An arginine on a target helix sits among three CDR3 side chains of the starting nanobody: a glutamate, a leucine and an aspartate. The target is a SWIM-type domain-containing protein from Gammaproteobacteria.

Target: MDNDAFRSTYRAVNERFCPYEKSILTNSCGCALARKFCIAEREGVQCSDEAAQTTCLHLLDLLRQQARFALKSTDTQSALPHAKAMRVQVGGLRGIRAALAPEQPVPSHVDDIRATILAAIEAFGSLEQLPFQLVMQQIAAYQGRKRIRRGGK

Starting nanobody: QVQLQESGGGLVQAGGSLRLSCATSTHLDDLWVMAWFRQAPGKEREFVAVLIWNYDKTDYANSVKNRFTISRDNAKNTVYLQMNSLKPEDTAVYYCAAEDLPILDYKPKYFDNWGQGTQVTVSS

Co-folded model of the target and the binder:
Amino acid sequence: MDNDAFRSTYRAVNERFCPYEKSILTNSCGCALARKFCIAEREGVQCSDEAAQTTCLHLLDLLRQQARFALKSTDTQSALPHAKAMRVQVGGLRGIRAALAPEQPVPSHVDDIRATILAAIEAFGSLEQLPFQLVMQQIAAYQGRKRIRRGGK
Amino acid sequence: QVQLQESGGGLVQAGGSLRLSCATSTHLDDLWVMAWFRQAPGKEREFVAVLIWNYDKTDYANSVKNRFTISRDNAKNTVYLQMNSLKPEDTAVYYCAAEDLPILDYKPKYFDNWGQGTQVTVSS
């Protein structure tokens, strides 16, 4: 195999990467547009739609901005773990689901990111108009997979 | 929150080489992106180089392309900027930046985690 041909193929696949790749690969969420792949024994997730990818990146940017302010301004900031990525991604999706259906339990696994985002846009008008105070509550409350050694503690 | 510490800055003559290091407080595999920025006096912070996790994708500002190389050493949790063929216009404070989330673009506003900077001075 030509090394340049390999690099071109890898870059083409990765140019439309799924922004939620880590969360999907750890089985914290899923997406109807996700296309899992494997190159050299490493798994990745590609998005099948360029506009959907851009929308996910925009959502993550909005959530990051809001998390920056909310975490600094709350009295619970000392309780937050350092693993910010999963907190913003999965906690953000859980927060959106909580906002869409406030009388239902918040799901631990968000099974379709794309459907969740589209429902949020329909319900609130735009991603900028999400009820970020409610969403930030779920980001702040998010607890990822804990690395607890039962024998050592 | 990722803590970043730059080192390796200094004074070098034009045409010389210098390697900057950015040590991180977390495993590099927990990051999505590492980037180098620089700021000359009276100017805005500008993009220099970026490394995207998982793909070893790199990109460079046109002004440094083919002279600078970004790389990483996972065992040391360190990212490097190898700077060759240095010019006086490369004189600046160099900052490393990182995010654990995918970002829209390689602009300073998309990075929340920054080092304190290291001075590079290129004499003619």

That arginine is Arg64, counting sequentially along each chain rather than by an antibody scheme. Elsewhere, CDR2 rests on target Tyr10 and Phe17. Every structure and binding change here is computed, not measured. Each mutant is built on, and compared with, the best design so far.

Tyr55→Thr/Asp112→Trp is predicted to hurt binding. Trp112 lies against target Arg64, Ala67, Arg68 and Leu71, but forfeits the aspartate's salt bridges to Arg68 and Lys84. Thr55 trades target Phe17 for Arg11. Lost charge pairing is a plausible cause, though either substitution could be responsible.

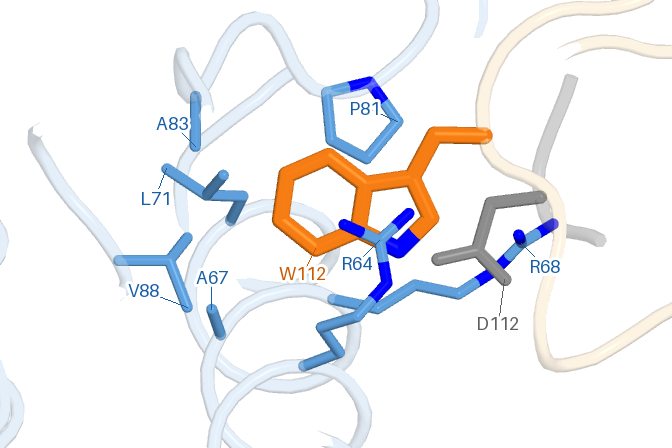
Asp112→Trp near target Arg64, Arg68 and Leu71, with the old side chain gray, the new one orange and target residues blue. The close-ups each come from a single predicted structure, whose polar contacts are dashed; a bond that most other predictions lack is treated as absent in the text.

With Asn54→Glu/Tyr55→Asn, the modelled hold loosens greatly. Asn54 only grazes target Tyr10 and Glu21, while Tyr55 leans on Tyr10 and Phe17. Removing that ring may matter, but the mutant cannot be placed reliably, so its contacts offer no explanation.

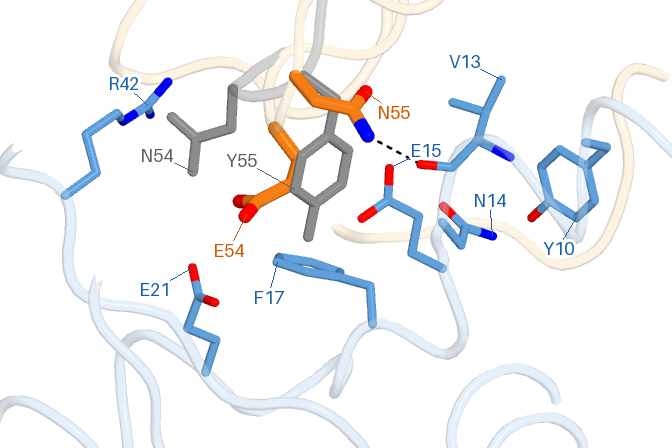
Asn54→Glu/Tyr55→Asn with target Tyr10, Phe17 and Glu21.

Once Tyr110→Arg/Asp112→Tyr is in place, the nanobody is expected to bind more tightly. Where Tyr110 simply rests against target Asp61, arginine forms a salt bridge. Tyr112 gives up the aspartate's bridges but lies along target Arg64, Gln65 and Arg68. The new charge pair may outweigh that loss. Both substitutions carry forward.

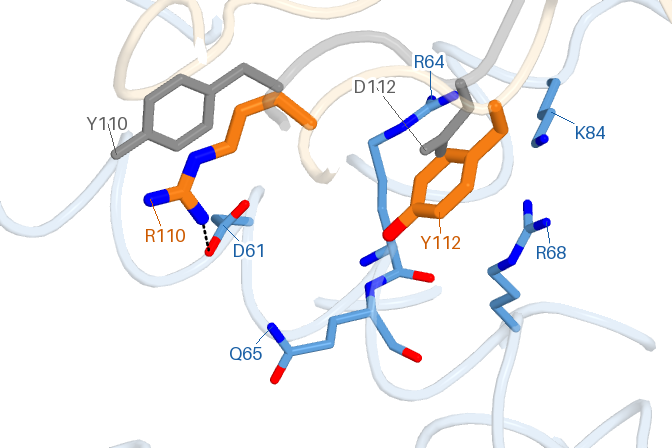
Tyr110→Arg/Asp112→Tyr with target Asp61, Arg64, Gln65 and Arg68.

What Tyr55→Arg does to predicted binding is leave it about as is. The tyrosine touches target Tyr10, Arg11 and Phe17, while arginine reaches Asn14 and Phe17 in a shifted pose. One arrangement apparently compensates for the other, and Tyr55 stays.

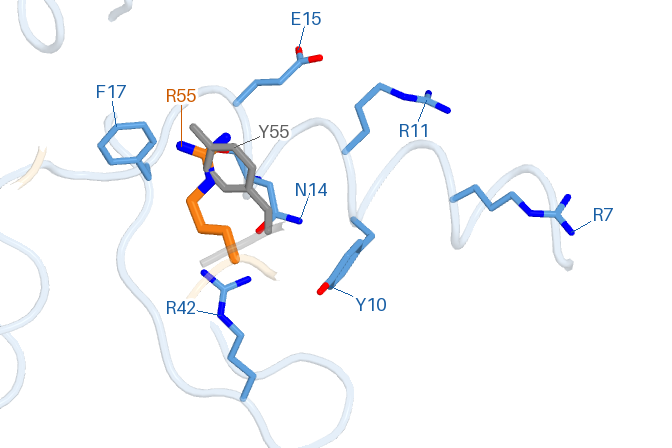
Tyr55→Arg among target Tyr10, Arg11, Asn14 and Phe17.

Trp53→Leu/Ile103→Val seems to help binding in the model. Leu53 has less contact with target Arg7 than the tryptophan does, and binder position 103 only brushes target Leu57 either way. The contacts do not explain the gain, but this becomes the best design so far.

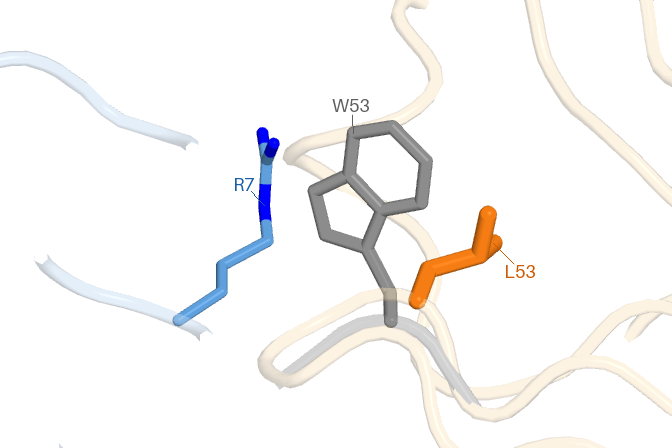
Trp53→Leu beside target Arg7.

With Lys57→Arg/Tyr112→Arg present, the predicted grip loosens sharply. Binder position 57 remains at the fringe, near target Arg11. Arg112 loses the tyrosine's contacts with target Gln65 and Arg68 and puts a positive charge beside Arg64, so repulsion is the likeliest explanation.

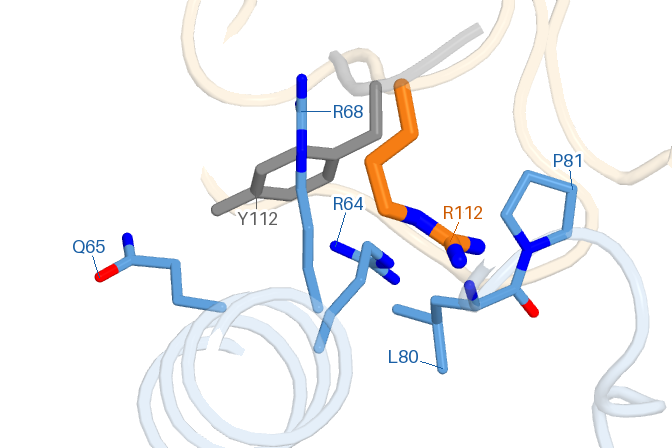
Tyr112→Arg near target Arg64, Gln65 and Arg68.

Once Tyr112→Asp restores the starting residue, the nanobody is predicted to bind more tightly. The carboxylate bridges target Arg64 and Arg68, which neutral tyrosine can only lean on. Binder Glu99 loses its bridge to Arg64, while binder Lys109 and Arg110 gain backbone hydrogen bonds to it. Asp112 is kept, and its advantage suggests that Arg110 drove the earlier paired gain.

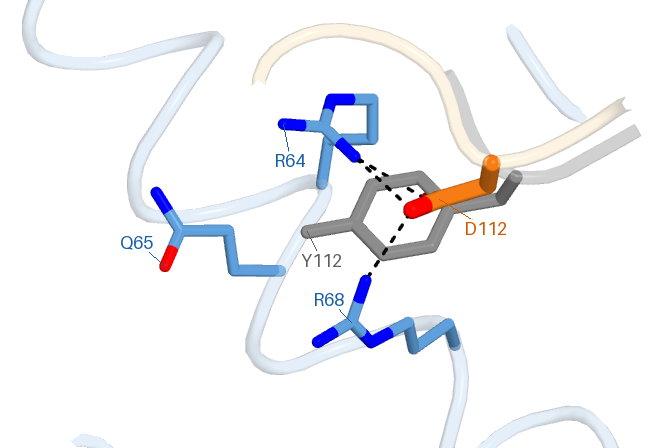
Tyr112→Asp with target Arg64, Gln65 and Arg68.

Asp100→Val leaves computed binding much as it is. Both side chains touch target Ala85, and valine adds Pro81. The aspartate has no salt bridge here, which may be why its charge is dispensable. Valine is not taken forward.

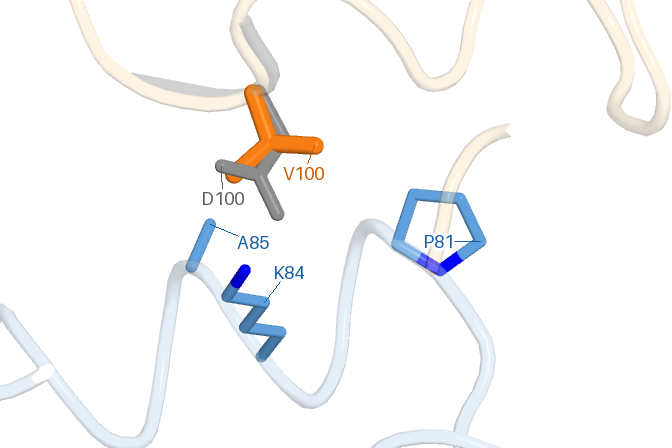
Asp100→Val beside target Pro81, Lys84 and Ala85.

Asp30→Tyr/Tyr55→Val appears to hurt modelled binding. Tyr30 reaches target His82, where the aspartate has no consistent partner. Val55 retains contact with target Tyr10 and Arg11, including the backbone hydrogen bond. Nothing in these contacts accounts for the decline or singles out either substitution.

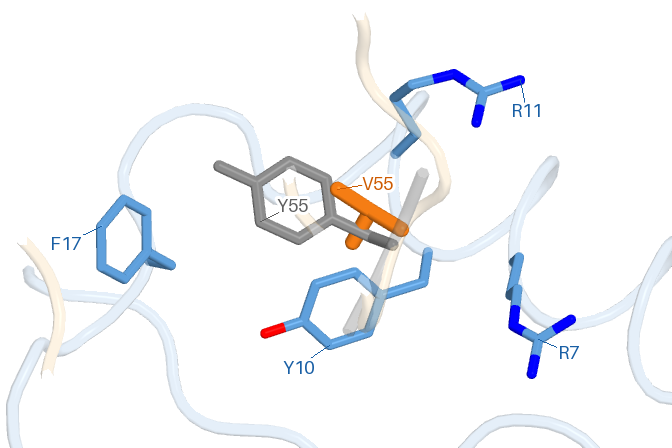
Tyr55→Val with target Tyr10, Arg11 and Phe17.

Given Glu99→Lys, the hold is expected to loosen substantially. Lysine still touches target Arg64 but brings positive charge close to Arg68, and the backbone hydrogen bonds from binder Lys109 and Arg110 disappear. Repulsion probably outweighs the gains elsewhere, including a bridge from binder Asp100 to Arg64.

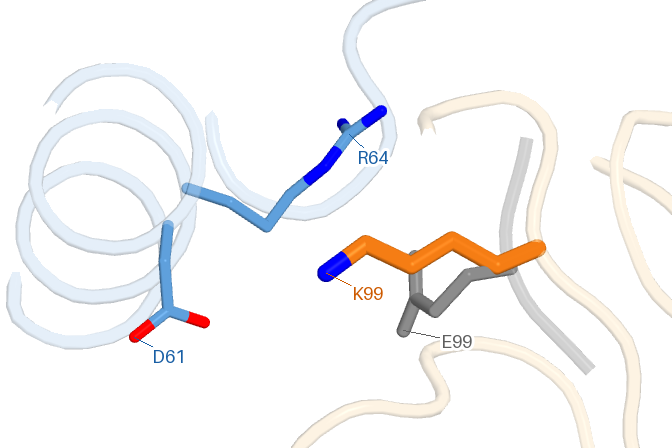
Glu99→Lys near target Asp61 and Arg64.

Carrying Lys57→Trp, the nanobody is predicted to bind more loosely. Both side chains merely skim target Arg11, so the extra bulk finds no new partner. Binder Tyr55 even gains contact with target Phe17, leaving the loss unexplained.

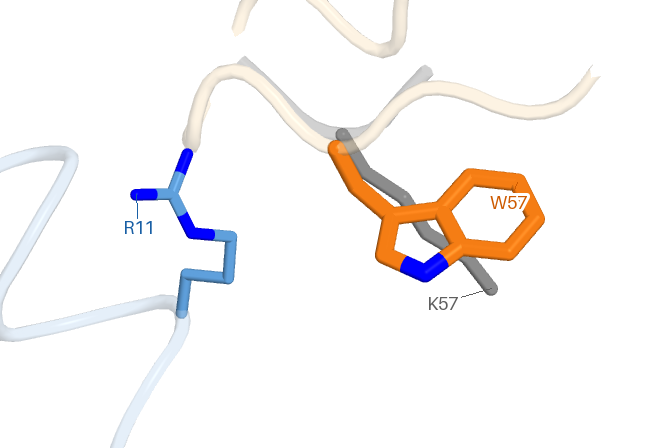
Lys57→Trp beside target Arg11.

What Phe111→Ala does to computed binding is weaken it severely. The phenylalanine hardly reaches target Arg64, and alanine makes no lasting contact, yet the nanobody docks differently. The ring may support the shape of CDR3, positioning its neighbours Arg110 and Asp112.

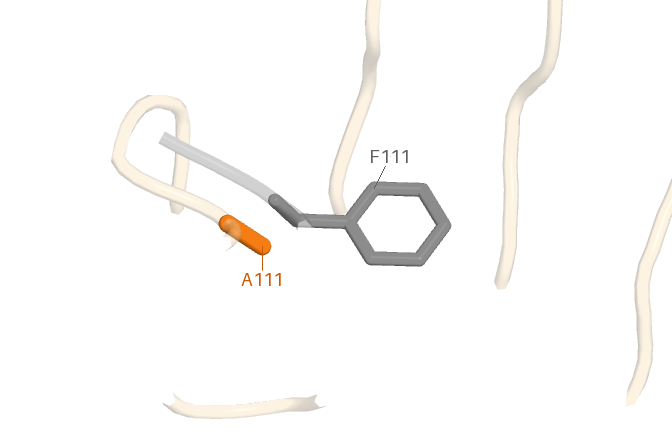
Phe111→Ala with the old binder laid onto the new pose and no target residue close enough to draw.

Tyr55→Arg/Pro102→Tyr is predicted to hurt binding badly. Tyr55 normally meets target Tyr10 and Arg11, and Pro102 nestles against Phe17 and Pro19, but this mutant finds no dependable placement. Since Arg55 alone is neutral in an earlier background, suspicion falls on replacing the compact, rigid proline.

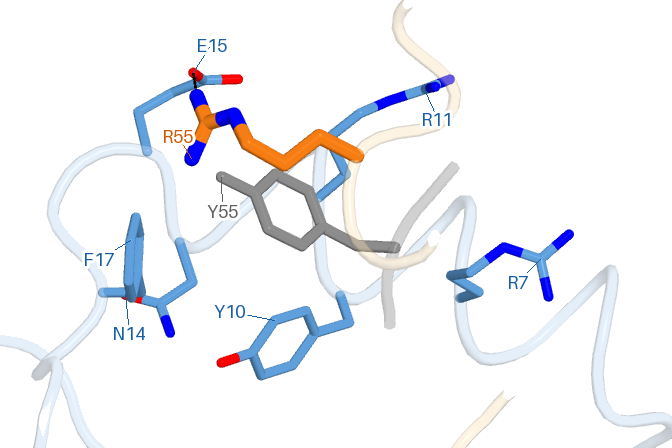
Tyr55→Arg with target Tyr10, Arg11, Asn14 and Phe17.

With Leu53→Glu/Asp56→Tyr, the modelled grip holds about steady. Glu53 replaces a backbone hydrogen bond to target Arg7 with a salt bridge. Tyr56 removes a negative charge near target Asp4 and spreads over Phe6, Arg7, Tyr10 and Arg11. However, binder Asp29 loses its bridge to Arg7 and binder Tyr55 lets go of Arg11, so the changes may cancel. Neither substitution is kept.

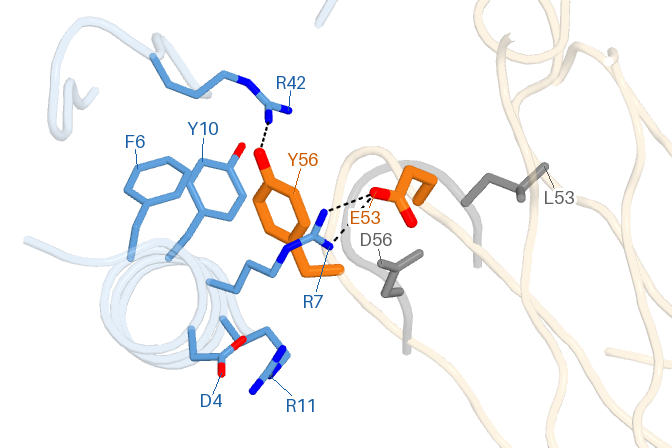
Leu53→Glu/Asp56→Tyr among target Asp4, Phe6, Arg7, Tyr10 and Arg11.

Once Arg110→Gly is made, the nanobody is expected to bind more loosely. Glycine loses the salt bridge to target Asp61 and the backbone hydrogen bond to Arg64. This supports a role for the charge pair, though added loop flexibility could also contribute.

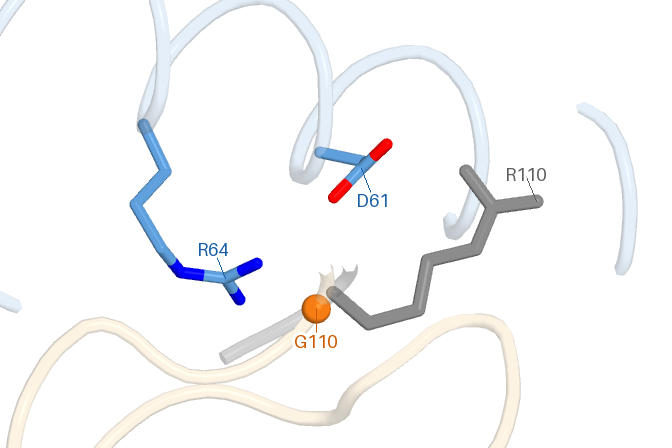
Arg110→Gly near target Asp61 and Arg64.

The best design overall is Trp53→Leu/Ile103→Val/Tyr110→Arg, with a confidently modelled interface and far better predicted binding than the start.

Final sequence: QVQLQESGGGLVQAGGSLRLSCATSTHLDDLWVMAWFRQAPGKEREFVAVLILNYDKTDYANSVKNRFTISRDNAKNTVYLQMNSLKPEDTAVYYCAAEDLPVLDYKPKRFDNWGQGTQVTVSS

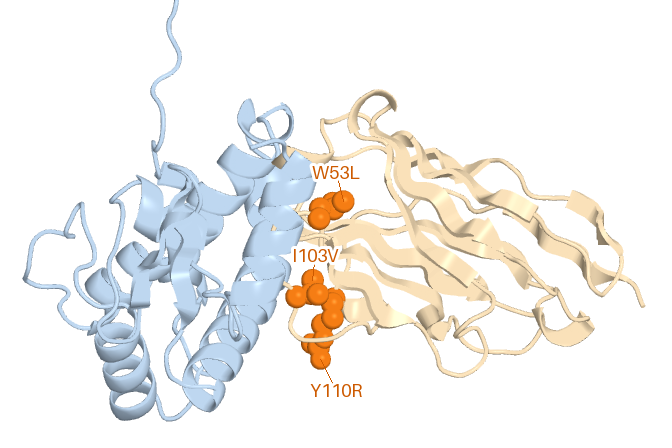
The final complex, target pale blue and nanobody pale orange, with side chains that differ from the start as orange spheres.

Against this target, the predictions favor matched charges in CDR3: arginine at 110 for target Asp61, aspartate at 112 for target Arg64 and Arg68, and glutamate rather than lysine at 99. They also favor keeping Phe111, probably as structural support.

Nonpolar contacts accompany those charges. Binder Leu101 meets target Ala85 and Val88, binder Leu104 meets Leu57 and His58, and binder Trp32 and Pro102 meet Phe17, although none is varied alone. Leu53 and Val103 are favored as a pair, nothing tried improves on Tyr55, and position 100 tolerates valine.

The predictions argue against positive charge at binder positions 99 and 112, stripping the side chain from 110 or 111, and tryptophan at 57. Judge any new contact by what it displaces, since it may only take a partner from another binder residue.